User: The target is a DUF3489 domain-containing protein from Sphingomonadales, possibly just one domain of it: MTKASKTASESVDLKAPVPKTKRAIVVALLSRPDGASLAEIVAATDWLAHTARAALTGLKKQGHVLSSVKNDGVRRYRITGGIAQ

The starting design is a 94-residue minibinder: GLSEEEILDEIYEDVADMYYRVILGGRKDYSERNIETVGLFMGAFSDIYHAAKRDRRRAERMFRRFIRRNRRYFRSRRALRAARRILRKILRAQ

Folding the sequences together gives this model.
Amino acid sequence: MTKASKTASESVDLKAPVPKTKRAIVVALLSRPDGASLAEIVAATDWLAHTARAALTGLKKQGHVLSSVKNDGVRRYRITGGIAQ
Amino acid sequence: GLSEEEILDEIYEDVADMYYRVILGGRKDYSERNIETVGLFMGAFSDIYHAAKRDRRRAERMFRRFIRRNRRYFRSRRALRAARRILRKILRAQ
């Protein structure tokens, strides 16, 4: 085990990194198999509802492919592909 | 037709397009502050949409107030035209 290995371990972005921004929190939520509802995004970020909606639109404009399904009157969003710019 | 949810989603997309493509000139700056500004604009146009369901003149007054209070974002003719296009879509949807 070397100093370089320790540096690589500290930059071990191979492990699930802690999200630094609310945008990163949203990406993490939407990357789950079940995705997230708008309410879950609001709860995780403390954003207003329209701010959370603006974040979804922003992700699409960055190149993420989003899908949604409506279950029991609740729409859930999920990232299904795409590349962040 | 489109459901209310679908119409509002189109309005939200138009608001985001206006902000990033026209107001920011295509700059891809998806900072949290810009996301928050887009959210405030989406909220304002949602309020205008709901007002227009009952009172077109009130919706038009709310729109003018929105532009006045956000004048720093609407100094160019291009930005004003984009905002007016969204208002026109709202009024037609009634």

How does it sit on the target?

Advisor: Every structure and outcome here is inferred from computer prediction, and none is measured. The binder uses its first two helices and the loop between them. On helix 1, E5 forms salt bridges with target K70 and R75, while D9, E13 and D17 pair with target R53, K60 and K61 respectively. Binder Y12 lies against target H50 and R53, A16 against target T57, and Y20 against target K61.

The loop's Y30 rests on target K61 and Q62. On helix 2, E32 hydrogen-bonds to the backbone of target K22, and binder I35, V38 and M42 gather around A54, in a target helix.

User: What does V38->A do on helix 2?

Advisor: This mutant ranks worse, so the starting sequence remains the working design. Valine rests against target A54, whereas with alanine the binder cannot be placed reliably. Removing two methyl groups probably leaves that small nonpolar patch poorly covered.

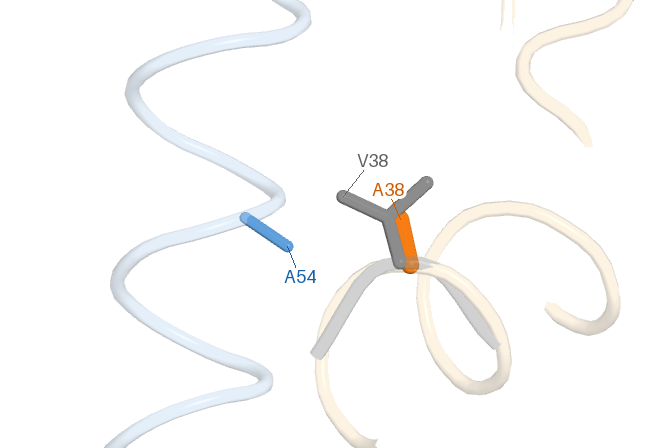
Binder V38->A near target A54, with the old side chain gray, the new one orange and target residues blue. Here and below, any dashes link polar atoms that lie close in one sampled model; some don't hold up in repeat predictions, and the text doesn't count them.

User: How about M42->N with S46->E, farther along helix 2?

Advisor: The pair comes out ahead, and both replacements enter the working design. Methionine lies against target H50, R53 and A54; the shorter, polar asparagine instead hydrogen-bonds to the H50 backbone. Position 46 only grazes target H50 either way. Binder I35 gains contact with target W47, while Y12 stops packing against target H50 and A16 leaves target T57. The new hydrogen bond may explain the gain, but neither replacement is tested alone.

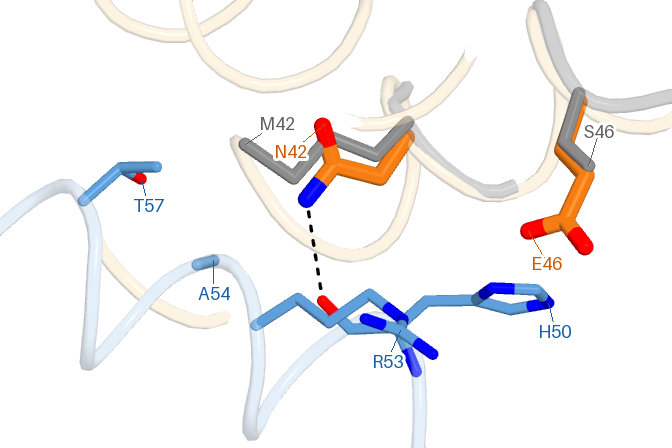
Binder M42->N and S46->E with target H50, R53, A54 and T57.

User: What happens with I35->A, on the same helix?

Advisor: The predicted effect is strongly negative, and I35 stays. Isoleucine nestles among target R23, W47, A54 and A55, and the alanine mutant has no dependable docked arrangement. A lone methyl group is probably too small to fill that largely nonpolar space.

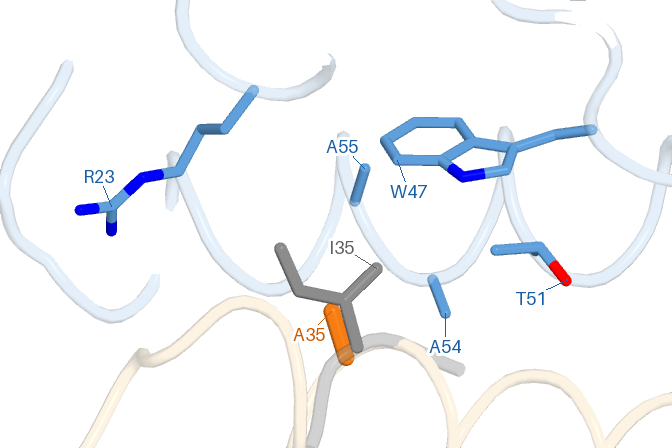
Binder I35->A with target R23, W47, T51, A54 and A55.

User: And Y12->F, on helix 1?

Advisor: It comes out behind, so tyrosine is kept. Both rings lie against target R53, and the mutant even adds packing, from binder E36 to target T51 and from binder N42 and E46 to target H50. These contacts do not explain why losing the hydroxyl is costly.

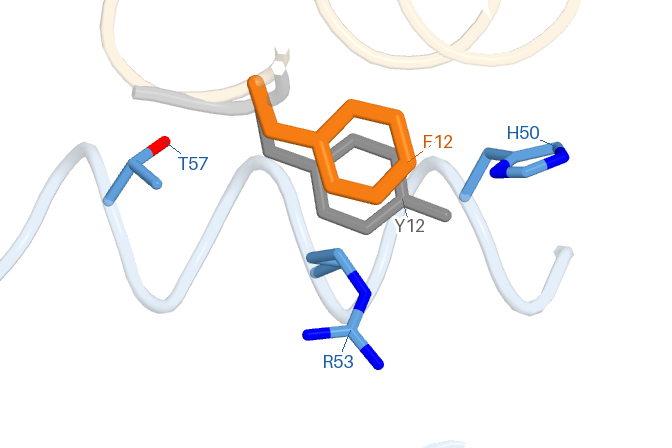
Binder Y12->F with target H50, R53 and T57.

User: What about its neighbor, E13->K?

Advisor: That mutant ranks far worse and is set aside. Glutamate makes a salt bridge with target K60, while lysine finds no lasting partner. The charge reversal likely turns attraction into repulsion, and extra packing elsewhere, on target T57 and H50, does not compensate.

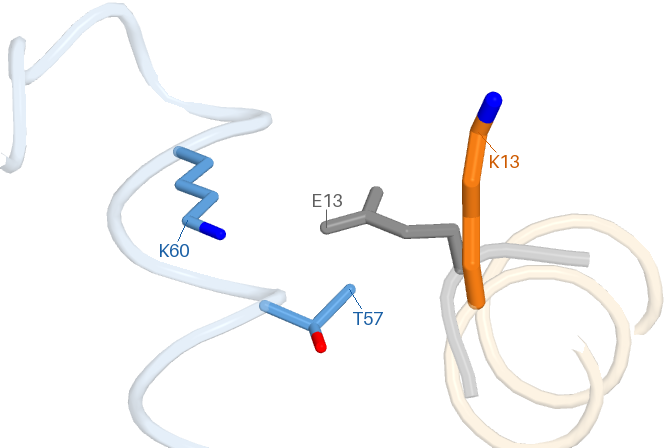
Binder E13->K beside target T57 and K60.

User: How do V38->Y and G39->Q fare together on helix 2?

Advisor: They are predicted to be very harmful, and neither is kept. V38 touches target A54, and G39 just brushes target H50, T51 and A54. With both enlarged, the binder's placement becomes uncertain. Crowding between closely spaced helices is plausible, though either replacement could be responsible.

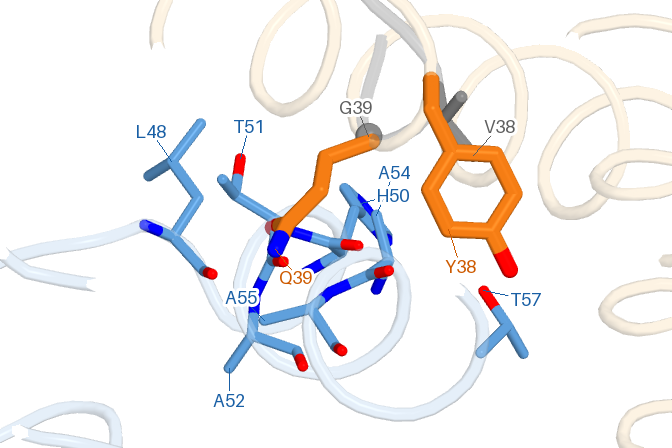
Binder V38->Y and G39->Q laid onto the earlier design's pose, with target H50, T51, A54 and their neighbors.

User: What does R21->N do on helix 1?

Advisor: It is predicted to be helpful and joins the working design. Arginine has no persistent contact with the target, but asparagine hydrogen-bonds to target K61, and binder Y20 now leans on that lysine too. A neutral amide that can accept a hydrogen bond probably suits a lysine neighbor better than another positive charge does.

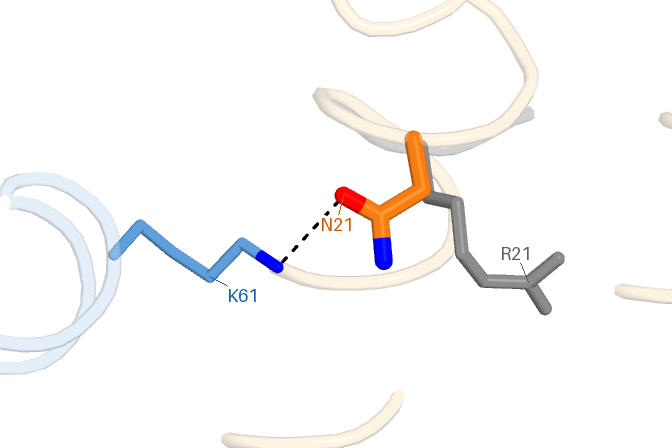
Binder R21->N beside target K61.

User: And N42->R, on helix 2?

Advisor: This one comes out far behind, so N42 stays. Asparagine bonds to the backbone of target H50; with arginine, the prediction settles on no trustworthy complex. A long, positive side chain may fit badly so near the target backbone and the likewise positive target R53.

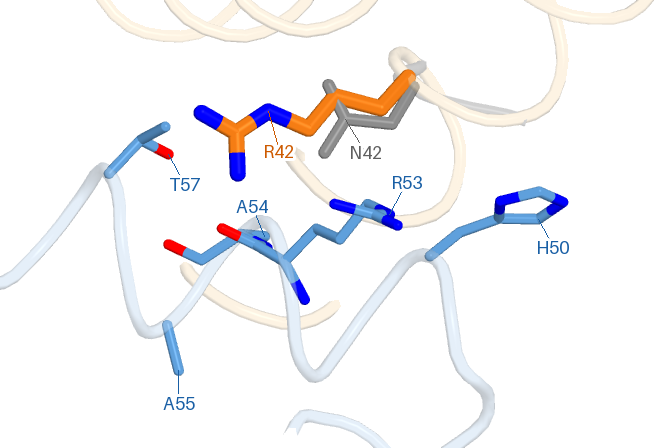
Binder N42->R laid onto the earlier design's pose, with target H50, R53, A54, A55 and T57.

User: What about I35->L combined with V38->S?

Advisor: The combination ranks far worse, leaving the working design unchanged. Both original residues cover target A54, with I35 also reaching target R23, W47 and A55. The mutant's position is too uncertain to read contacts from. Leucine branches differently and serine is small and polar, so either could spoil the nonpolar fit.

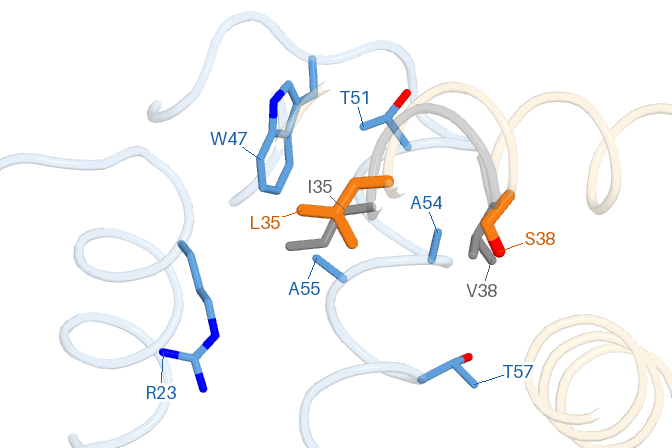
Binder I35->L and V38->S with target R23, W47, T51, A54, A55 and T57.

User: What does V38->A do in the present working design?

Advisor: Its predicted effect is strongly negative, and valine is retained. Alanine only skims target A54, where valine makes solid contact. Binder A16 picks up target K61 and Y30 picks up target G58, but N21 loses its hydrogen bond to target K61. Shrinking this one side chain seems to disturb the wider interface.

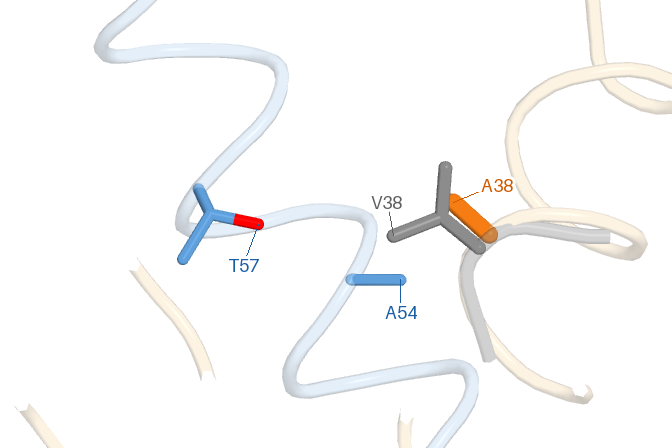
Binder V38->A with target A54 and T57.

User: How does E13->W fare on helix 1?

Advisor: It ranks worse, so glutamate stays. Tryptophan spreads across target T57, K60 and K61 but gives up the K60 salt bridge. Binder A16 and Y30 gain some packing, yet Y20 comes off target K61, and N21 and Y30 lose their hydrogen bonds to it. A broad ring appears to be a poor trade for these polar pairings.

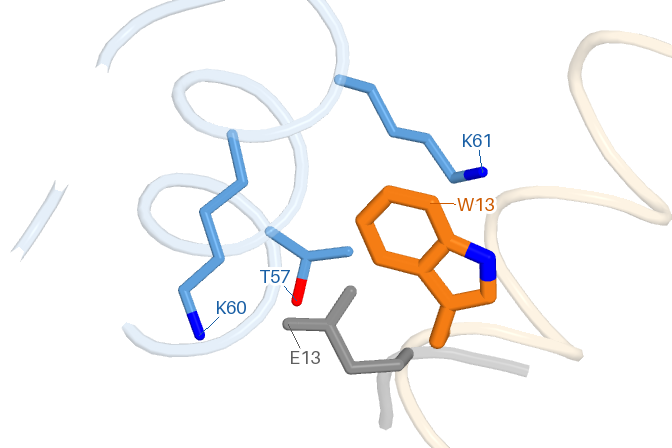
Binder E13->W with target T57, K60 and K61.

User: And E32->D, early in helix 2?

Advisor: The predicted effect is positive, and D32 is carried forward. Glutamate touches target T21 and K22 and hydrogen-bonds to the K22 backbone. Aspartate keeps all that, adds a bond to the backbone of target R23 and touches target W47, which binder E36 now packs against as well. Backbone NH groups are exposed at the start of a helix, and the shorter carboxylate probably caps this target helix more neatly.

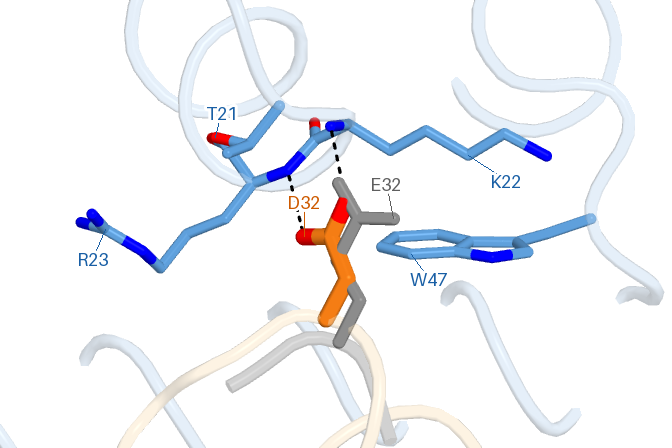
Binder E32->D with target T21, K22, R23 and W47.

User: What does D9->E do on helix 1?

Advisor: It is predicted to be harmless, ranking about level, and the working design keeps D9. Aspartate now only grazes target R53, whereas the longer glutamate forms a salt bridge with it. That brings no clear gain, perhaps because ordering flexible, well-hydrated side chains offsets the attraction.

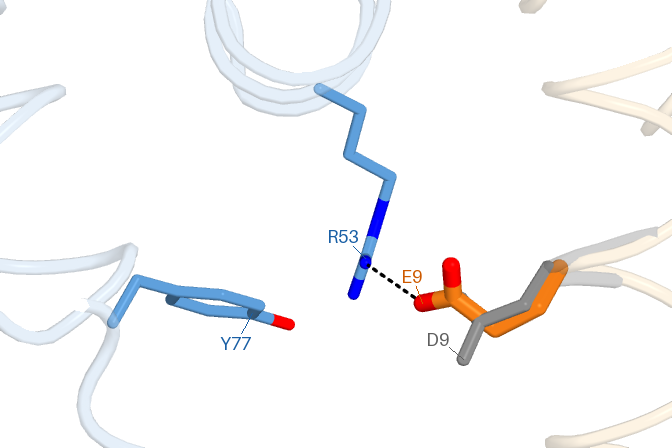
Binder D9->E with target R53 and Y77.

User: How about D32->N?

Advisor: The mutant comes out far behind, so aspartate remains. Asparagine loses the bonds to the backbone of target K22 and R23 and merely brushes target W47. Binder I35 also loses target R23 and E36 loses target W47, although E46 gains a hydrogen bond to target H50. Since the two side chains are nearly the same size, the negative charge and second acceptor oxygen are probably what matter.

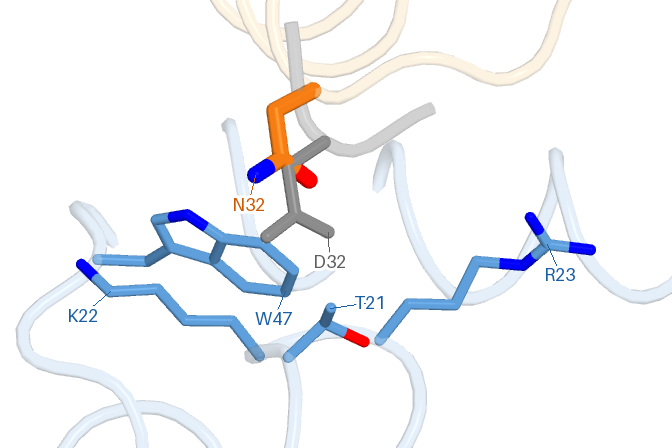
Binder D32->N with target T21, K22, R23 and W47.

User: What happens with N42->Q plus E46->S?

Advisor: Together they are predicted to be very harmful and are not adopted. Glutamine rests on target A54 instead of bonding to the backbone of target H50, and position 46 stays at the fringe of the interface. Binder Y20 and N21 also lose target K61. The longer amide may overshoot its backbone partner, but the lost negative charge at 46 could contribute.

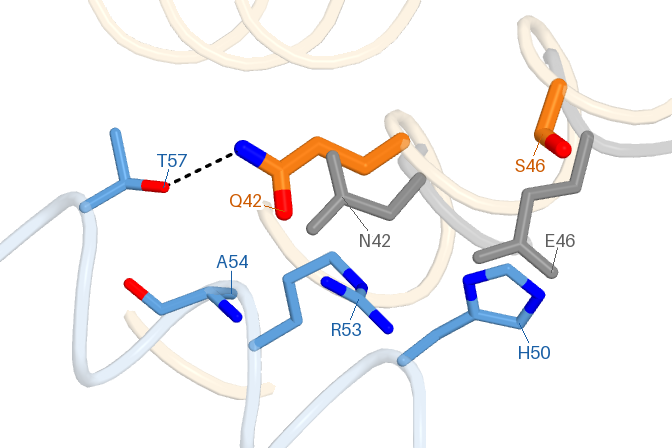
Binder N42->Q and E46->S with target H50, R53, A54 and T57.

User: And V38->L?

Advisor: Leucine ranks worse, and valine stays. Both lie against target A54, so the contacts alone do not explain the difference. Given that alanine also falls behind, the space may be matched to valine's size and shape.

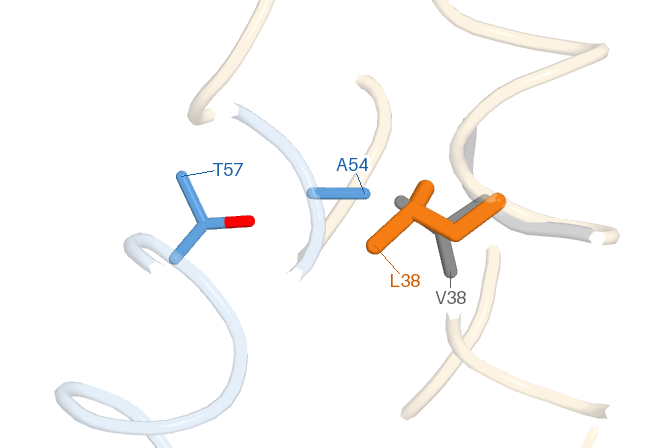
Binder V38->L with target A54 and T57.

User: What about V38->G with N42->H?

Advisor: The predicted effect is strongly negative, and both are discarded. V38 covers target A54 and N42 bonds to the backbone of target H50, whereas the mutant cannot be docked with any certainty. Glycine removes the side chain and tends to destabilize helices, while histidine's ring may not reproduce the amide's geometry. Their shares of the loss cannot be separated.

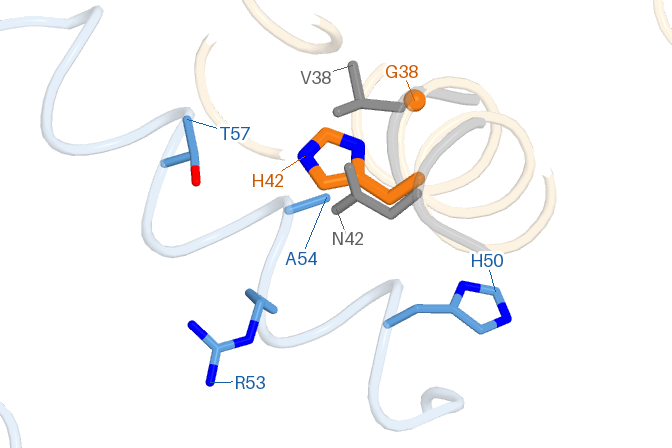
Binder V38->G and N42->H with target H50, R53, A54 and T57.

User: What does D17->S do on helix 1?

Advisor: It comes out about even, and the working design retains D17. The salt bridge to target K61 becomes a hydrogen bond from serine, and binder N21 loses its own bond to that lysine. A neutral polar partner appears sufficient at position 17.

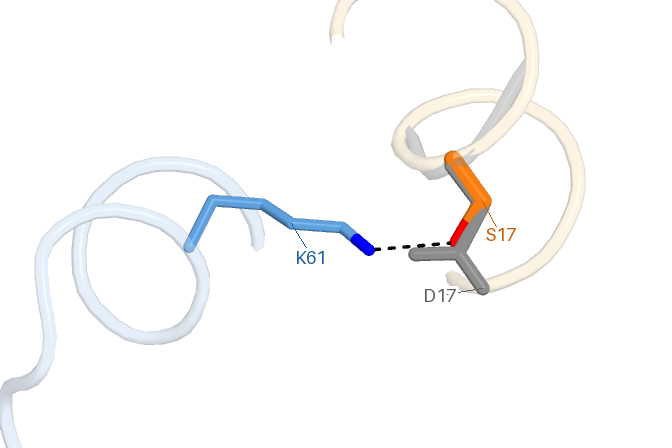
Binder D17->S beside target K61.

User: How do Y30->I in the loop and D32->Y on helix 2 fare together?

Advisor: They rank far worse, so neither is kept. Y30 hydrogen-bonds with target R23 and K61 and lies against K61 and Q62; isoleucine offers only packing, on target R23, G58 and Q62. Tyrosine at 32 touches target W47 but lacks aspartate's backbone bonds, and binder E36 loses target W47. New contacts from binder K28 to target K61 and from E46 to target H50 do not make up for this. Losing the carboxylate is a likely cause, given D32->N, but the loop replacement may also count.

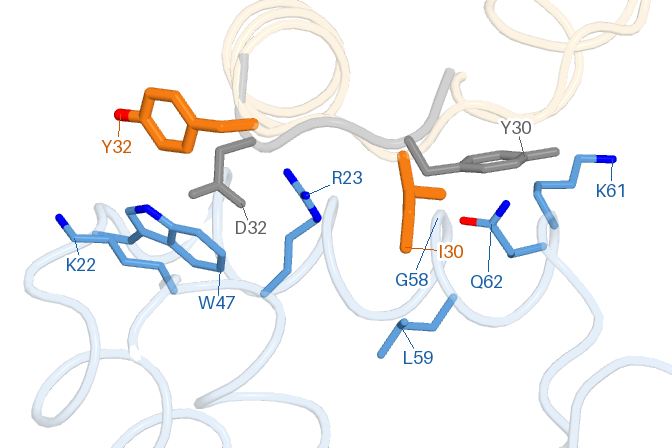
Binder Y30->I and D32->Y with target K22, R23, W47, G58, L59, K61 and Q62.

User: Which design is best overall?

Advisor: The design carrying M42->N, S46->E, R21->N and E32->D ranks far better than the start, and its interface is predicted with confidence. Its sequence is: GLSEEEILDEIYEDVADMYYNVILGGRKDYSDRNIETVGLFNGAFEDIYHAAKRDRRRAERMFRRFIRRNRRYFRSRRALRAARRILRKILRAQ

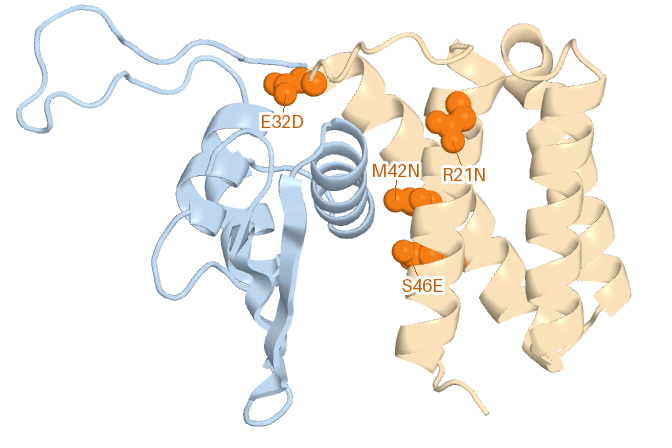
The whole final complex, with the target pale blue, the binder pale orange and side chains that differ from the start as orange spheres.

User: What does this target want from a binder?

Advisor: The predictions favor a closely fitted nonpolar center on helix 2, with I35 among target R23, W47, A54 and A55, and V38 against target A54. Short polar side chains flank it and reach the target's backbone: aspartate at 32 for target K22 and R23, and asparagine at 42 for target H50, though N42's benefit is seen only together with E46.

Along helix 1, they favor acidic or neutral polar partners for the target's lysines: glutamate at 13 for K60, and asparagine at 21 with aspartate or serine at 17 for K61. Position 9 accepts either acid. Tyrosine is preferred to phenylalanine at 12, and in the final model it hydrogen-bonds to target R53. Binder E5, Y20, Y30 and E36 also make contacts, but no mutant isolates their value.

The predictions disfavor shrinking 35, making 38 either smaller or larger, removing the carboxylate at 13 or 32, and placing a positive charge at 13 or 42. They reward side chains of suitable length, shape and charge more than they reward added contact alone.